# Fitting a helical minibinder to a Rhizobium holin

A tyrosine stands out near one end of this site, offering both a ring to pack against and a hydroxyl for hydrogen bonding. Beyond it runs a long, mostly hydrophobic helical surface. The target is a Rhizobium holin, and the binder is an 83-residue, three-helix miniprotein. All structures and binding effects here come from computation, not experiment.

Target sequence: MPQGGRMNSTKITNYIFYGLAILSSLVGGLQLFDWSAFLTKDQTIAVMSGINAFGAIIKGWIATAEVMAKQIAAAQVAQ

Starting binder: SPVDDIEDASEDLVDFAKDVAENADGEEAVAILEIAISALDALLDIADGAAEAGSSDEIERIVRIFTKARSSYEDIIEKIRSR

Co-folded model of the target and the binder:
């Protein structure tokens, strides 16, 4: 079935969300790490701000992936 | 520990790259992996900055984890392009 060179929308959706879940886990680990044990308060804030900005990019990718999944499903219905 | 969790997730990200390499055509696979490398480069920028500011064995381990994942991505991309 999948080896016929065609992917269904369920596989595409799972694939996209699997990658995003892994990136979310990386962000989670970085957020749990105690940067303040090794850095000043200002440096810790800068590092955490970078981590949170990266997390916001992941959330944007999730929203984009959801739009794309809906567009693929709509196109399949139209065909 | 958080560093162990980061390492596990980083290994999962490399496994994801292998799965993409098997399930997408070469051009699509490379495009996806180049985006993931951009994500790793952003994380490396954060970790390298932290290591420069206040070097510790723990922060340096995080840098090594991301560097290894990036190197694995480069190896997988090279294999795709050589097929």
């Amino acid at each position: 079935m999948p080896q016929g060179g065609r992917m269904n929308s369920t596989k595409i959706t799972n694939y996209i969300f699997y990658g995003l879940a892994i990136l979310s886990s990386l962000v989670g680990g970085l957020q749990l790490f105690d940067w303040s044990a090794f850095l000043t308060k200002d440096q810790t804030i800068a590092v955490m701000s970078g981590i949170n900005a990266f997390g916001a990019i992941i959330k944007g990718w999730i929203a984009t992936a959801e739009v794309m999944a809906k567009q693929i499903a709509a196109a399949q219905v139209a065909q | 520990s958080p560093v162990d969790d980061i390492e596990d997730a980083s290994e999962d990200l490399v496994d994801f790259a292998k799965d993409v390499a098997e399930n997408a055509d070469g051009e699509e696979a490379v495009a996806i992996l180049e985006i993931a490398i951009s994500a790793l480069d952003a994380l490396l920028d954060i970790a390298d900055g932290a290591a420069e500011a206040g070097s510790s064995d723990e922060i340096e381990r995080i840098v090594r984890i991301f560097t290894k994942a990036r190197s694995s991505y480069e190896d997988i991309i090279e294999k795709i392009r050589s097929r």

Each variant is made from the parent sequence, meaning the best design so far. Mutations are always in the binder.

## Helix 1 and the contacts at either end

At a quick pass, Ala9→Thr seems to help predicted binding. Alanine in helix 1 packs against target Ser25 and Leu26, and threonine keeps both while reaching Ile22. Its small branched side chain probably fills the space better, although binder Asp12 and Asp19 lose some packing. Thr9 is carried forward.

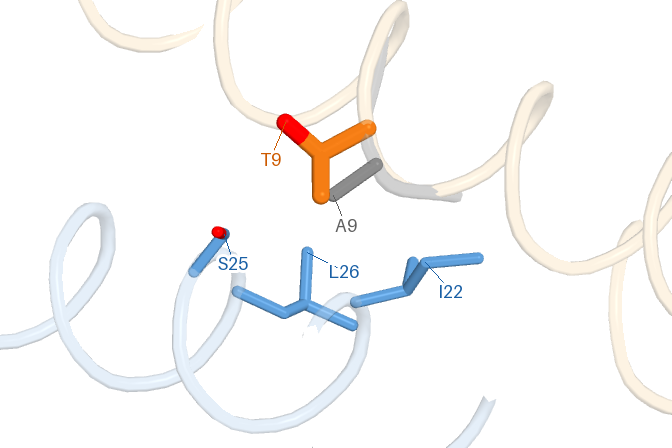
Ala9→Thr beside target Ile22, Ser25 and Leu26, with the old side chain gray, the new one orange and target residues blue. The close-ups each come from a single predicted structure, whose polar contacts are dashed; the text follows the consensus of the predictions, so the two can differ.

The Asn23→Asp/Ile62→Met variant is a weaker predicted binder than the parent sequence. Asn23 simply packs on target Tyr15, whereas aspartate adds a hydrogen bond to it and a salt bridge to Lys11. Met62, in helix 3, adds target Trp35 to its Phe33 contact. However, binder Asp19 loses its own hydrogen bond to Tyr15, and Ile59 leaves target Leu39. Either mutation could be responsible.

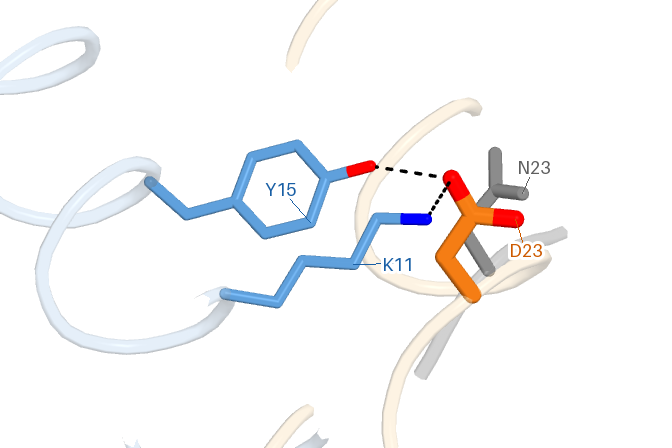
Asn23→Asp with target Lys11 and Tyr15.

Per the model, Glu27→Ile/Glu28→Gly probably lowers affinity sharply. Both glutamates, early in helix 2, touch target Gln76, and Glu28 also packs on Arg6 and Met7 and hydrogen bonds to the Met7 backbone. Neither replacement keeps a steady contact, so this end plausibly loses an anchor.

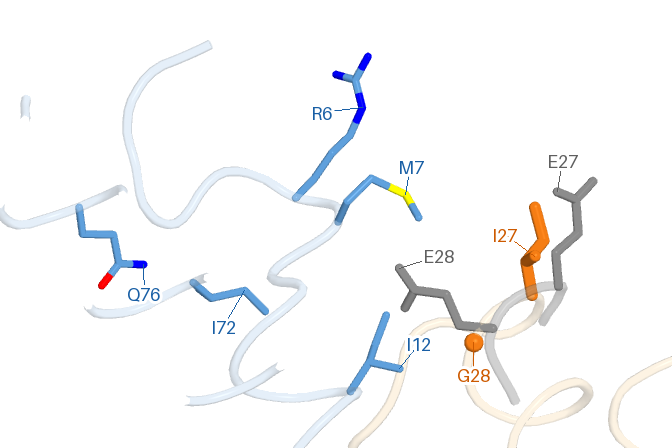
Glu27→Ile/Glu28→Gly near target Arg6, Met7, Ile12, Ile72 and Gln76.

The complex with the Ile62→Leu variant is predicted to be less tight than the parent's. Leucine retains target Phe33 and adds Trp35, while binder Glu28 gains target Ile12. The contacts don't explain the decline.

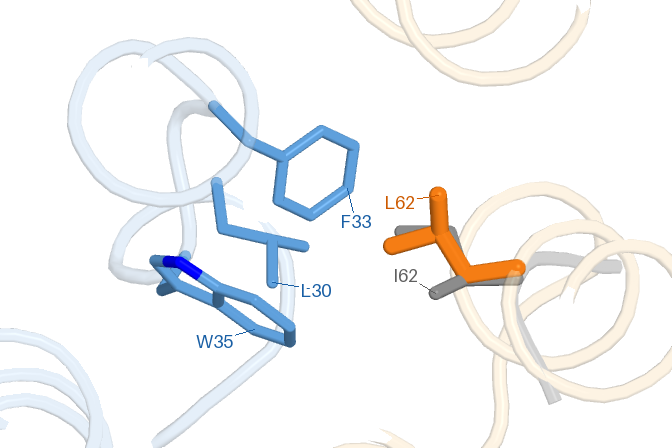
Ile62→Leu among target Leu30, Phe33 and Trp35.

On a first look, Asn23→Ile seems to hurt predicted binding badly. Isoleucine still packs on target Tyr15, but binder Phe16 loses target Ile22 as Asp12 and Asp19 regain packing. A branched, nonpolar residue may be a poor fit at this end of helix 1.

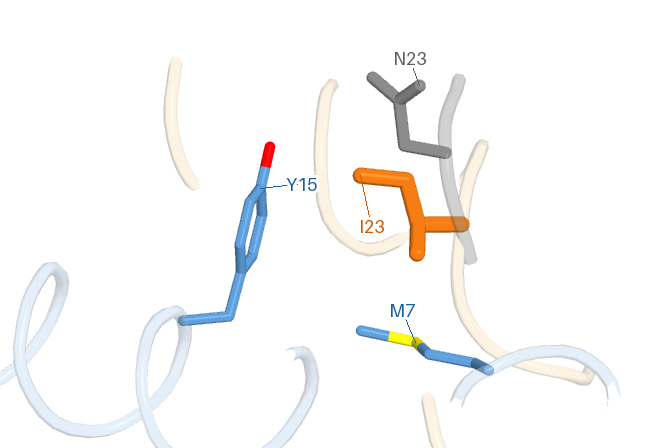
Asn23→Ile near target Met7 and Tyr15.

## Around the target's aromatic residues

Set against the parent sequence, Ser56→Lys/Phe66→Trp is a far weaker predicted binder. The loop serine normally rests on target Phe38, and Phe66 in helix 3 packs on Leu26 and Leu30. The variant has no reliably placed complex, so crowding by either larger residue is only a guess.

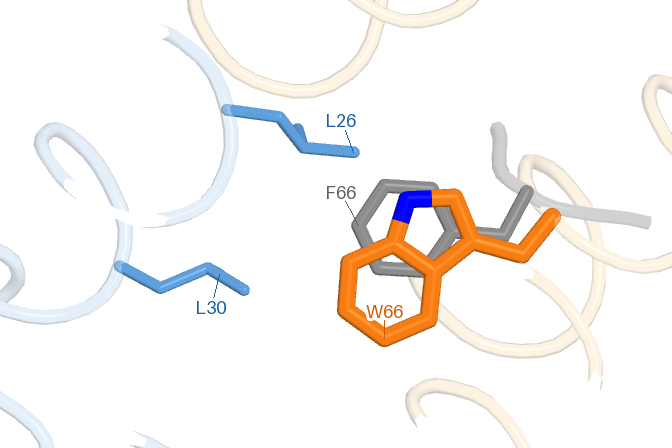
Phe66→Trp with target Leu26 and Leu30.

The model suggests that Leu13→Ala/Asn23→Asp lowers affinity. Leu13 in helix 1 covers target Ile22 and Leu23, while alanine only grazes Ile22. Asp23 again takes over the hydrogen bond to target Tyr15 from Asp19, this time without the salt bridge, and binder Ile35 loses target Trp61. Lost hydrophobic packing is a likely cost, though it isn't isolated.

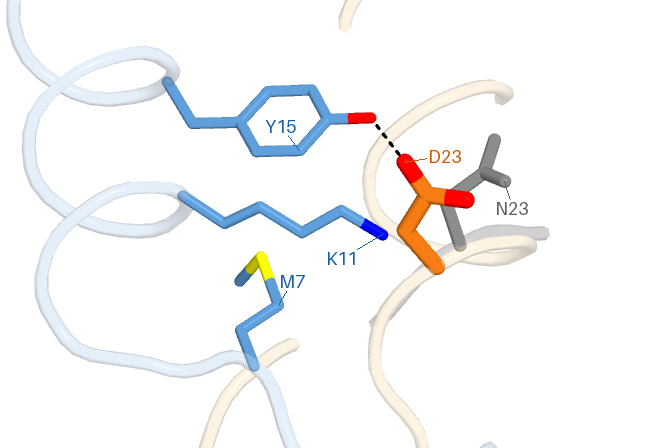
Asn23→Asp near target Met7, Lys11 and Tyr15.

The Gly54→Trp complex is expected to be much less tight than the parent's. This loop glycine just brushes target Phe38 and Leu39, and with tryptophan the model finds no convincing arrangement. The turn may need glycine's flexibility, or simply lack room.

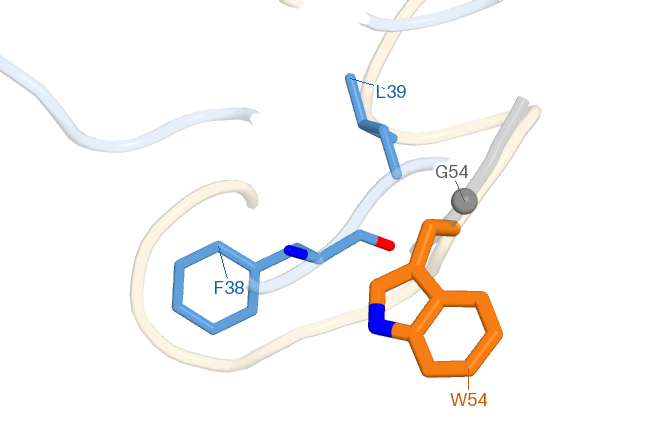
Gly54→Trp beside target Phe38 and Leu39.

Next, Ala50→Met seems to hurt predicted binding severely. Ala50 in helix 2 sits against target Trp35, and the methionine version cannot be placed with confidence. The helices probably approach too closely here for a long side chain.

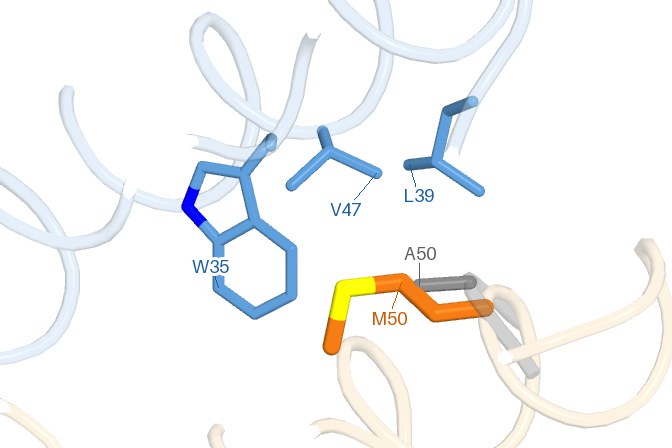
Ala50→Met among target Trp35, Leu39 and Val47.

The Asp19→Pro/Glu58→Val variant is computed to bind far more weakly than the parent sequence. Proline replaces a hydrogen bond to target Tyr15 with packing alone, while Val58 retains glutamate's contacts with target Phe33 and Phe38. Proline may also distort helix 1, which makes it the likelier culprit, but the two changes are not separated.

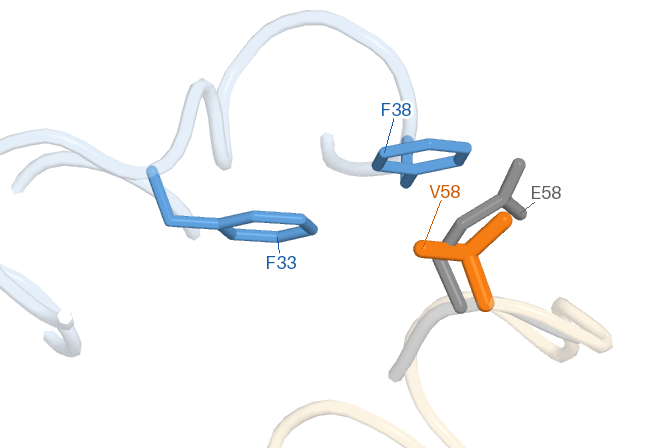
Glu58→Val against target Phe33 and Phe38.

## Helix 2 and its neighbors

Per the model, Asn23→Asp/Ala36→Met probably boosts affinity. Asp23 forms its salt bridge to target Lys11 and hydrogen bond to Tyr15, again at the expense of Asp19's bond. Ala36 has no steady contact, but methionine reaches from helix 2 to target Gly19, Leu20 and Leu23. Binder Ile32 and Ala39 also gain target Met7 and Trp61, respectively.

Since Asp23 appears in two weaker variants, filling this hydrophobic gap is the tempting explanation, although Met36 is never tested alone. Both mutations are carried forward.

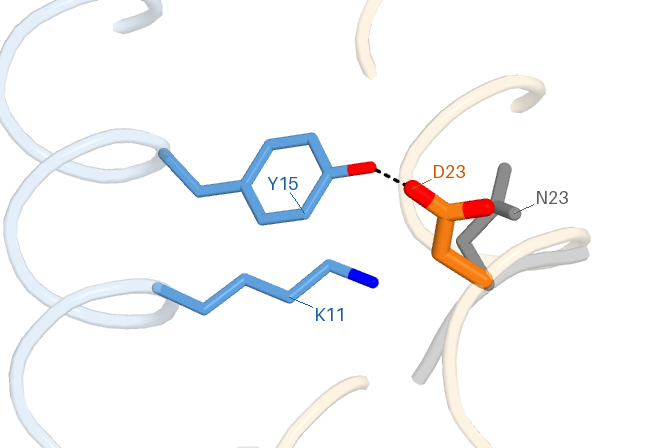
Asn23→Asp alongside target Lys11 and Tyr15.

The complex with Glu28→Val/Phe66→Tyr is predicted to be far looser than the parent's. Glu28 hydrogen bonds to the target Met7 backbone and packs on Met7, Ile12, Ile72 and Gln76. Valine keeps only Ile12, and nearby binder Ile32 loses contacts too. Tyr66 retains target Leu26 and Leu30 but brings a hydroxyl into greasy surroundings. Both changes could contribute.

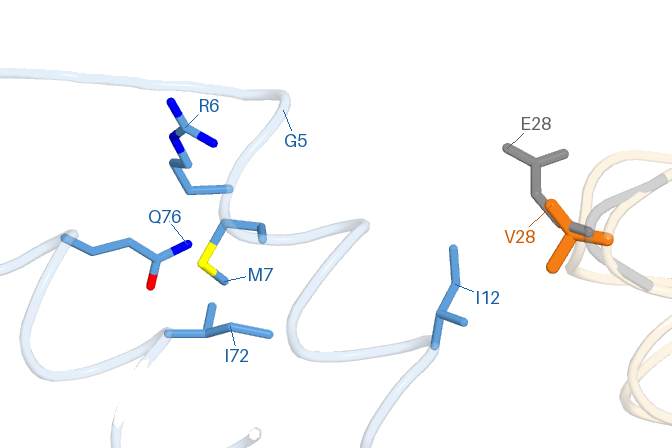
Glu28→Val near target Gly5, Arg6, Met7, Ile12, Ile72 and Gln76.

At a quick pass, Asp12→Lys seems neutral for predicted binding. Either residue only skims target Ile22, suggesting that charge matters little at this edge of helix 1. The parent sequence stays.

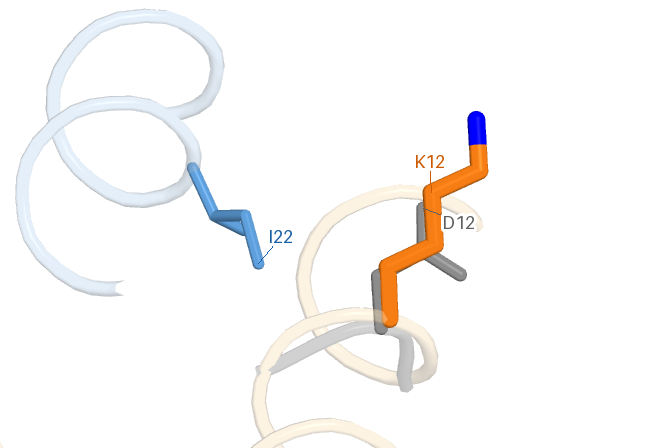
Asp12→Lys next to target Ile22.

The Ala39→Gly/Ile62→Leu variant is a stronger predicted binder than the parent sequence. Ala39 in helix 2 packs on target Leu23, Phe54 and Trp61, which glycine hardly touches. Leu62 extends isoleucine's Phe33 contact to target Leu30 and Trp35. Binder Ile32 gains target Tyr15, while Pro2 and Ile6 lose some packing.

Leu62 alone was unfavorable in an earlier parent, so context appears to matter. Removing the methyl at 39 may let the helices settle differently. Both mutations are carried forward.

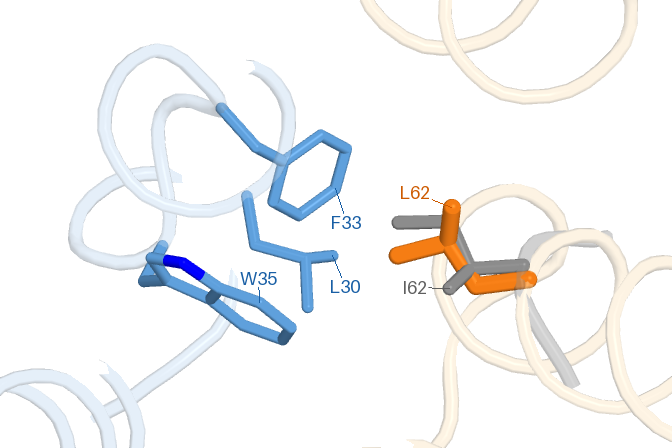
Ile62→Leu with target Leu30, Phe33 and Trp35.

## Along helix 1, the loops and helix 2

According to the model, Asp12→Glu probably leaves affinity unchanged. The longer side chain turns a glancing contact with target Ile22 into real packing without an evident benefit, so it is not kept.

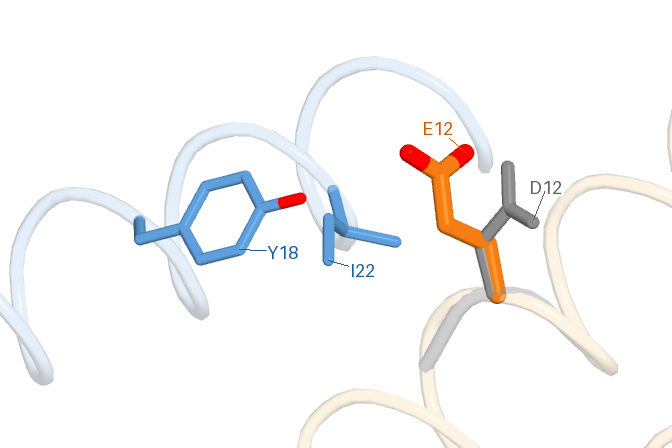
Asp12→Glu near target Tyr18 and Ile22.

The Phe16→Leu/Ser55→Asp complex is predicted to be about as tight as the parent's. Leucine keeps target Tyr15, Tyr18 and Ile22 but loses Gly19, which binder Leu13 picks up. Binder Asp19 gains contact with Tyr15, and Met36 loses target Leu23. Loop position 55 has no steady contact either way. An aromatic ring at 16 seems dispensable, but the parent stays.

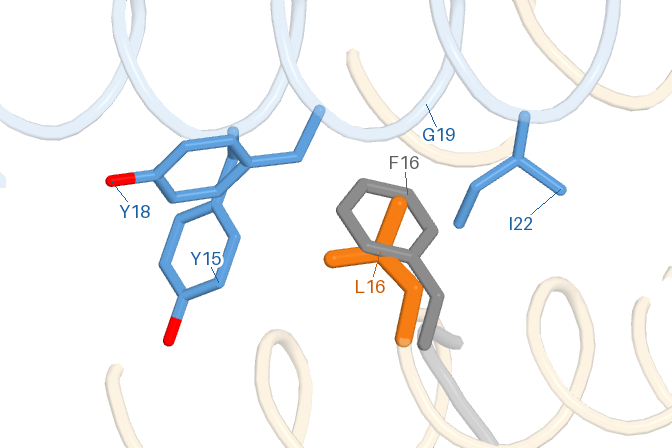
Phe16→Leu against target Tyr15, Tyr18, Gly19 and Ile22.

On a first look, Asp25→Gln/Glu27→Pro seems neutral for predicted binding. The original residues make only marginal contacts, whereas Gln25 packs on target Gly4 and Pro27 on Gln76. Proline is often tolerated at the start of a helix. Neither is kept, but this tolerance points toward Glu28 as the more important of the two glutamates.

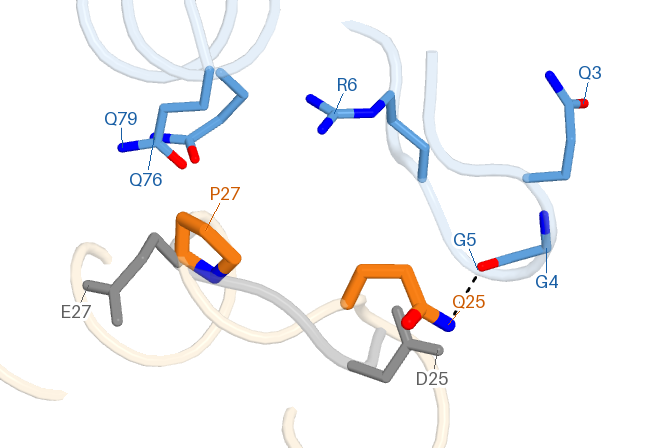
Asp25→Gln/Glu27→Pro near target Gln3, Gly4, Gly5, Arg6, Gln76 and Gln79.

Compared with the parent sequence, Ser10→Pro is a much weaker predicted binder. Serine only grazes target Leu26, and proline has no steady contact. Meanwhile, binder Ile6, Thr9 and Glu28 lose target Leu30, Ser25 and Gln76, respectively. Proline lacks the backbone NH that a mid-helix position needs, so it probably disturbs helix 1.

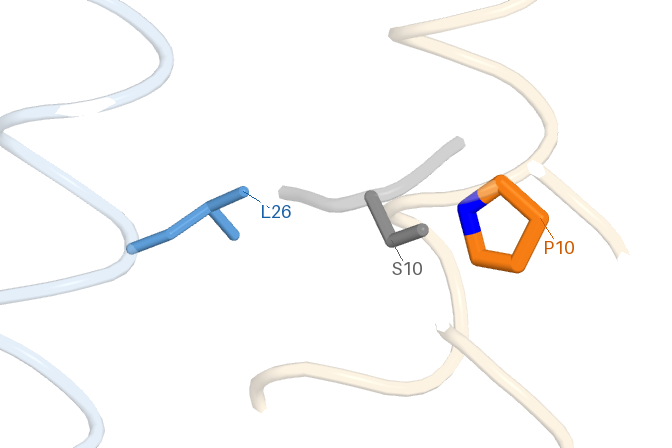
Ser10→Pro beside target Leu26.

Per the model, Gly39→Ile/Ala53→Tyr probably lowers affinity greatly. Isoleucine restores packing on target Leu23, Phe54 and Trp61. Tyrosine keeps target Gln43 and adds Val47, but loses the backbone hydrogen bond that Ala53 makes to Gln43. Binder Ile32, Ile35 and Ile46 all lose contacts, as though added bulk props helix 2 away from the target.

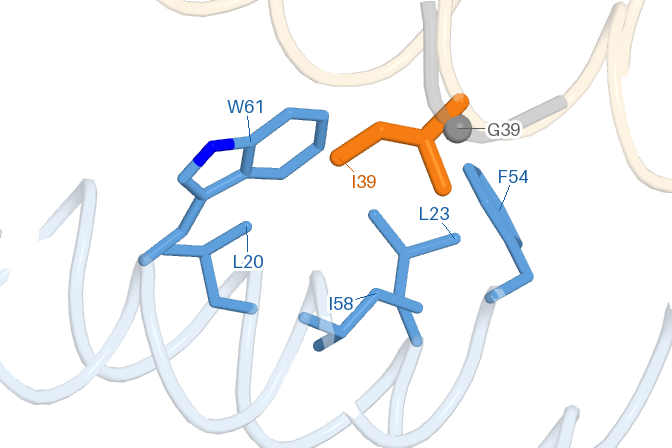
Gly39→Ile among target Leu20, Leu23, Phe54, Ile58 and Trp61.

## What this target wants

The best design combines Ala9→Thr/Asn23→Asp/Ala36→Met/Ala39→Gly/Ile62→Leu. It is predicted to bind far better than the start, with a confidently modelled interface.

Final binder: SPVDDIEDTSEDLVDFAKDVAEDADGEEAVAILEIMISGLDALLDIADGAAEAGSSDEIERLVRIFTKARSSYEDIIEKIRSR

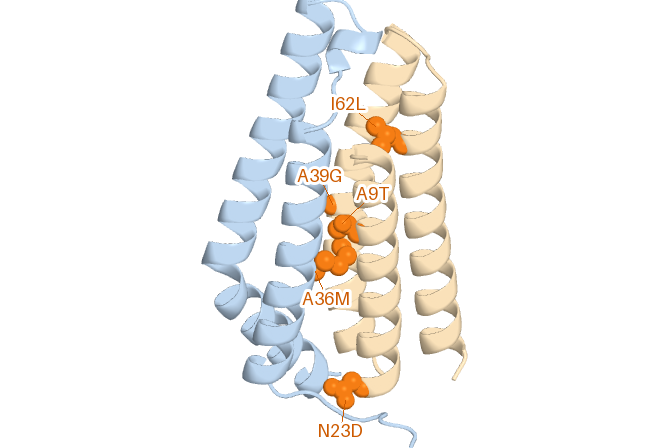
The final complex, with the target pale blue, the binder pale orange and side chains that differ from the start as orange spheres.

The predictions favor a long hydrophobic face with polar anchors. On binder helix 1, Ile6, Thr9, Leu13 and Phe16 follow the target from Leu30 back to Tyr15, with a small branched residue suiting 9 and leucine tolerated at 16. On helix 2, flexible Met36 reaches target Leu20 and Leu23, while Ile35, Leu43 and Ile46 cover Trp61, Phe54 and Ile51. On helix 3, Ile59, Leu62 and Phe66 supply nonpolar packing around target Leu30, Phe33 and Trp35.

At the polar end, the predictions favor keeping binder Glu28 against the target Met7 backbone, and Asp23 beside target Lys11 and Tyr15 when paired with Met36. Binder positions 12, 25, 27 and 55 look permissive.

They also favor small residues at binder 50 and 54 and, on evidence from paired mutations, at 39, 53 and 56. Avoid proline within helix 1, isoleucine at 23, and probably larger or more polar rings at 66. Extra contact alone does not guarantee better predicted binding.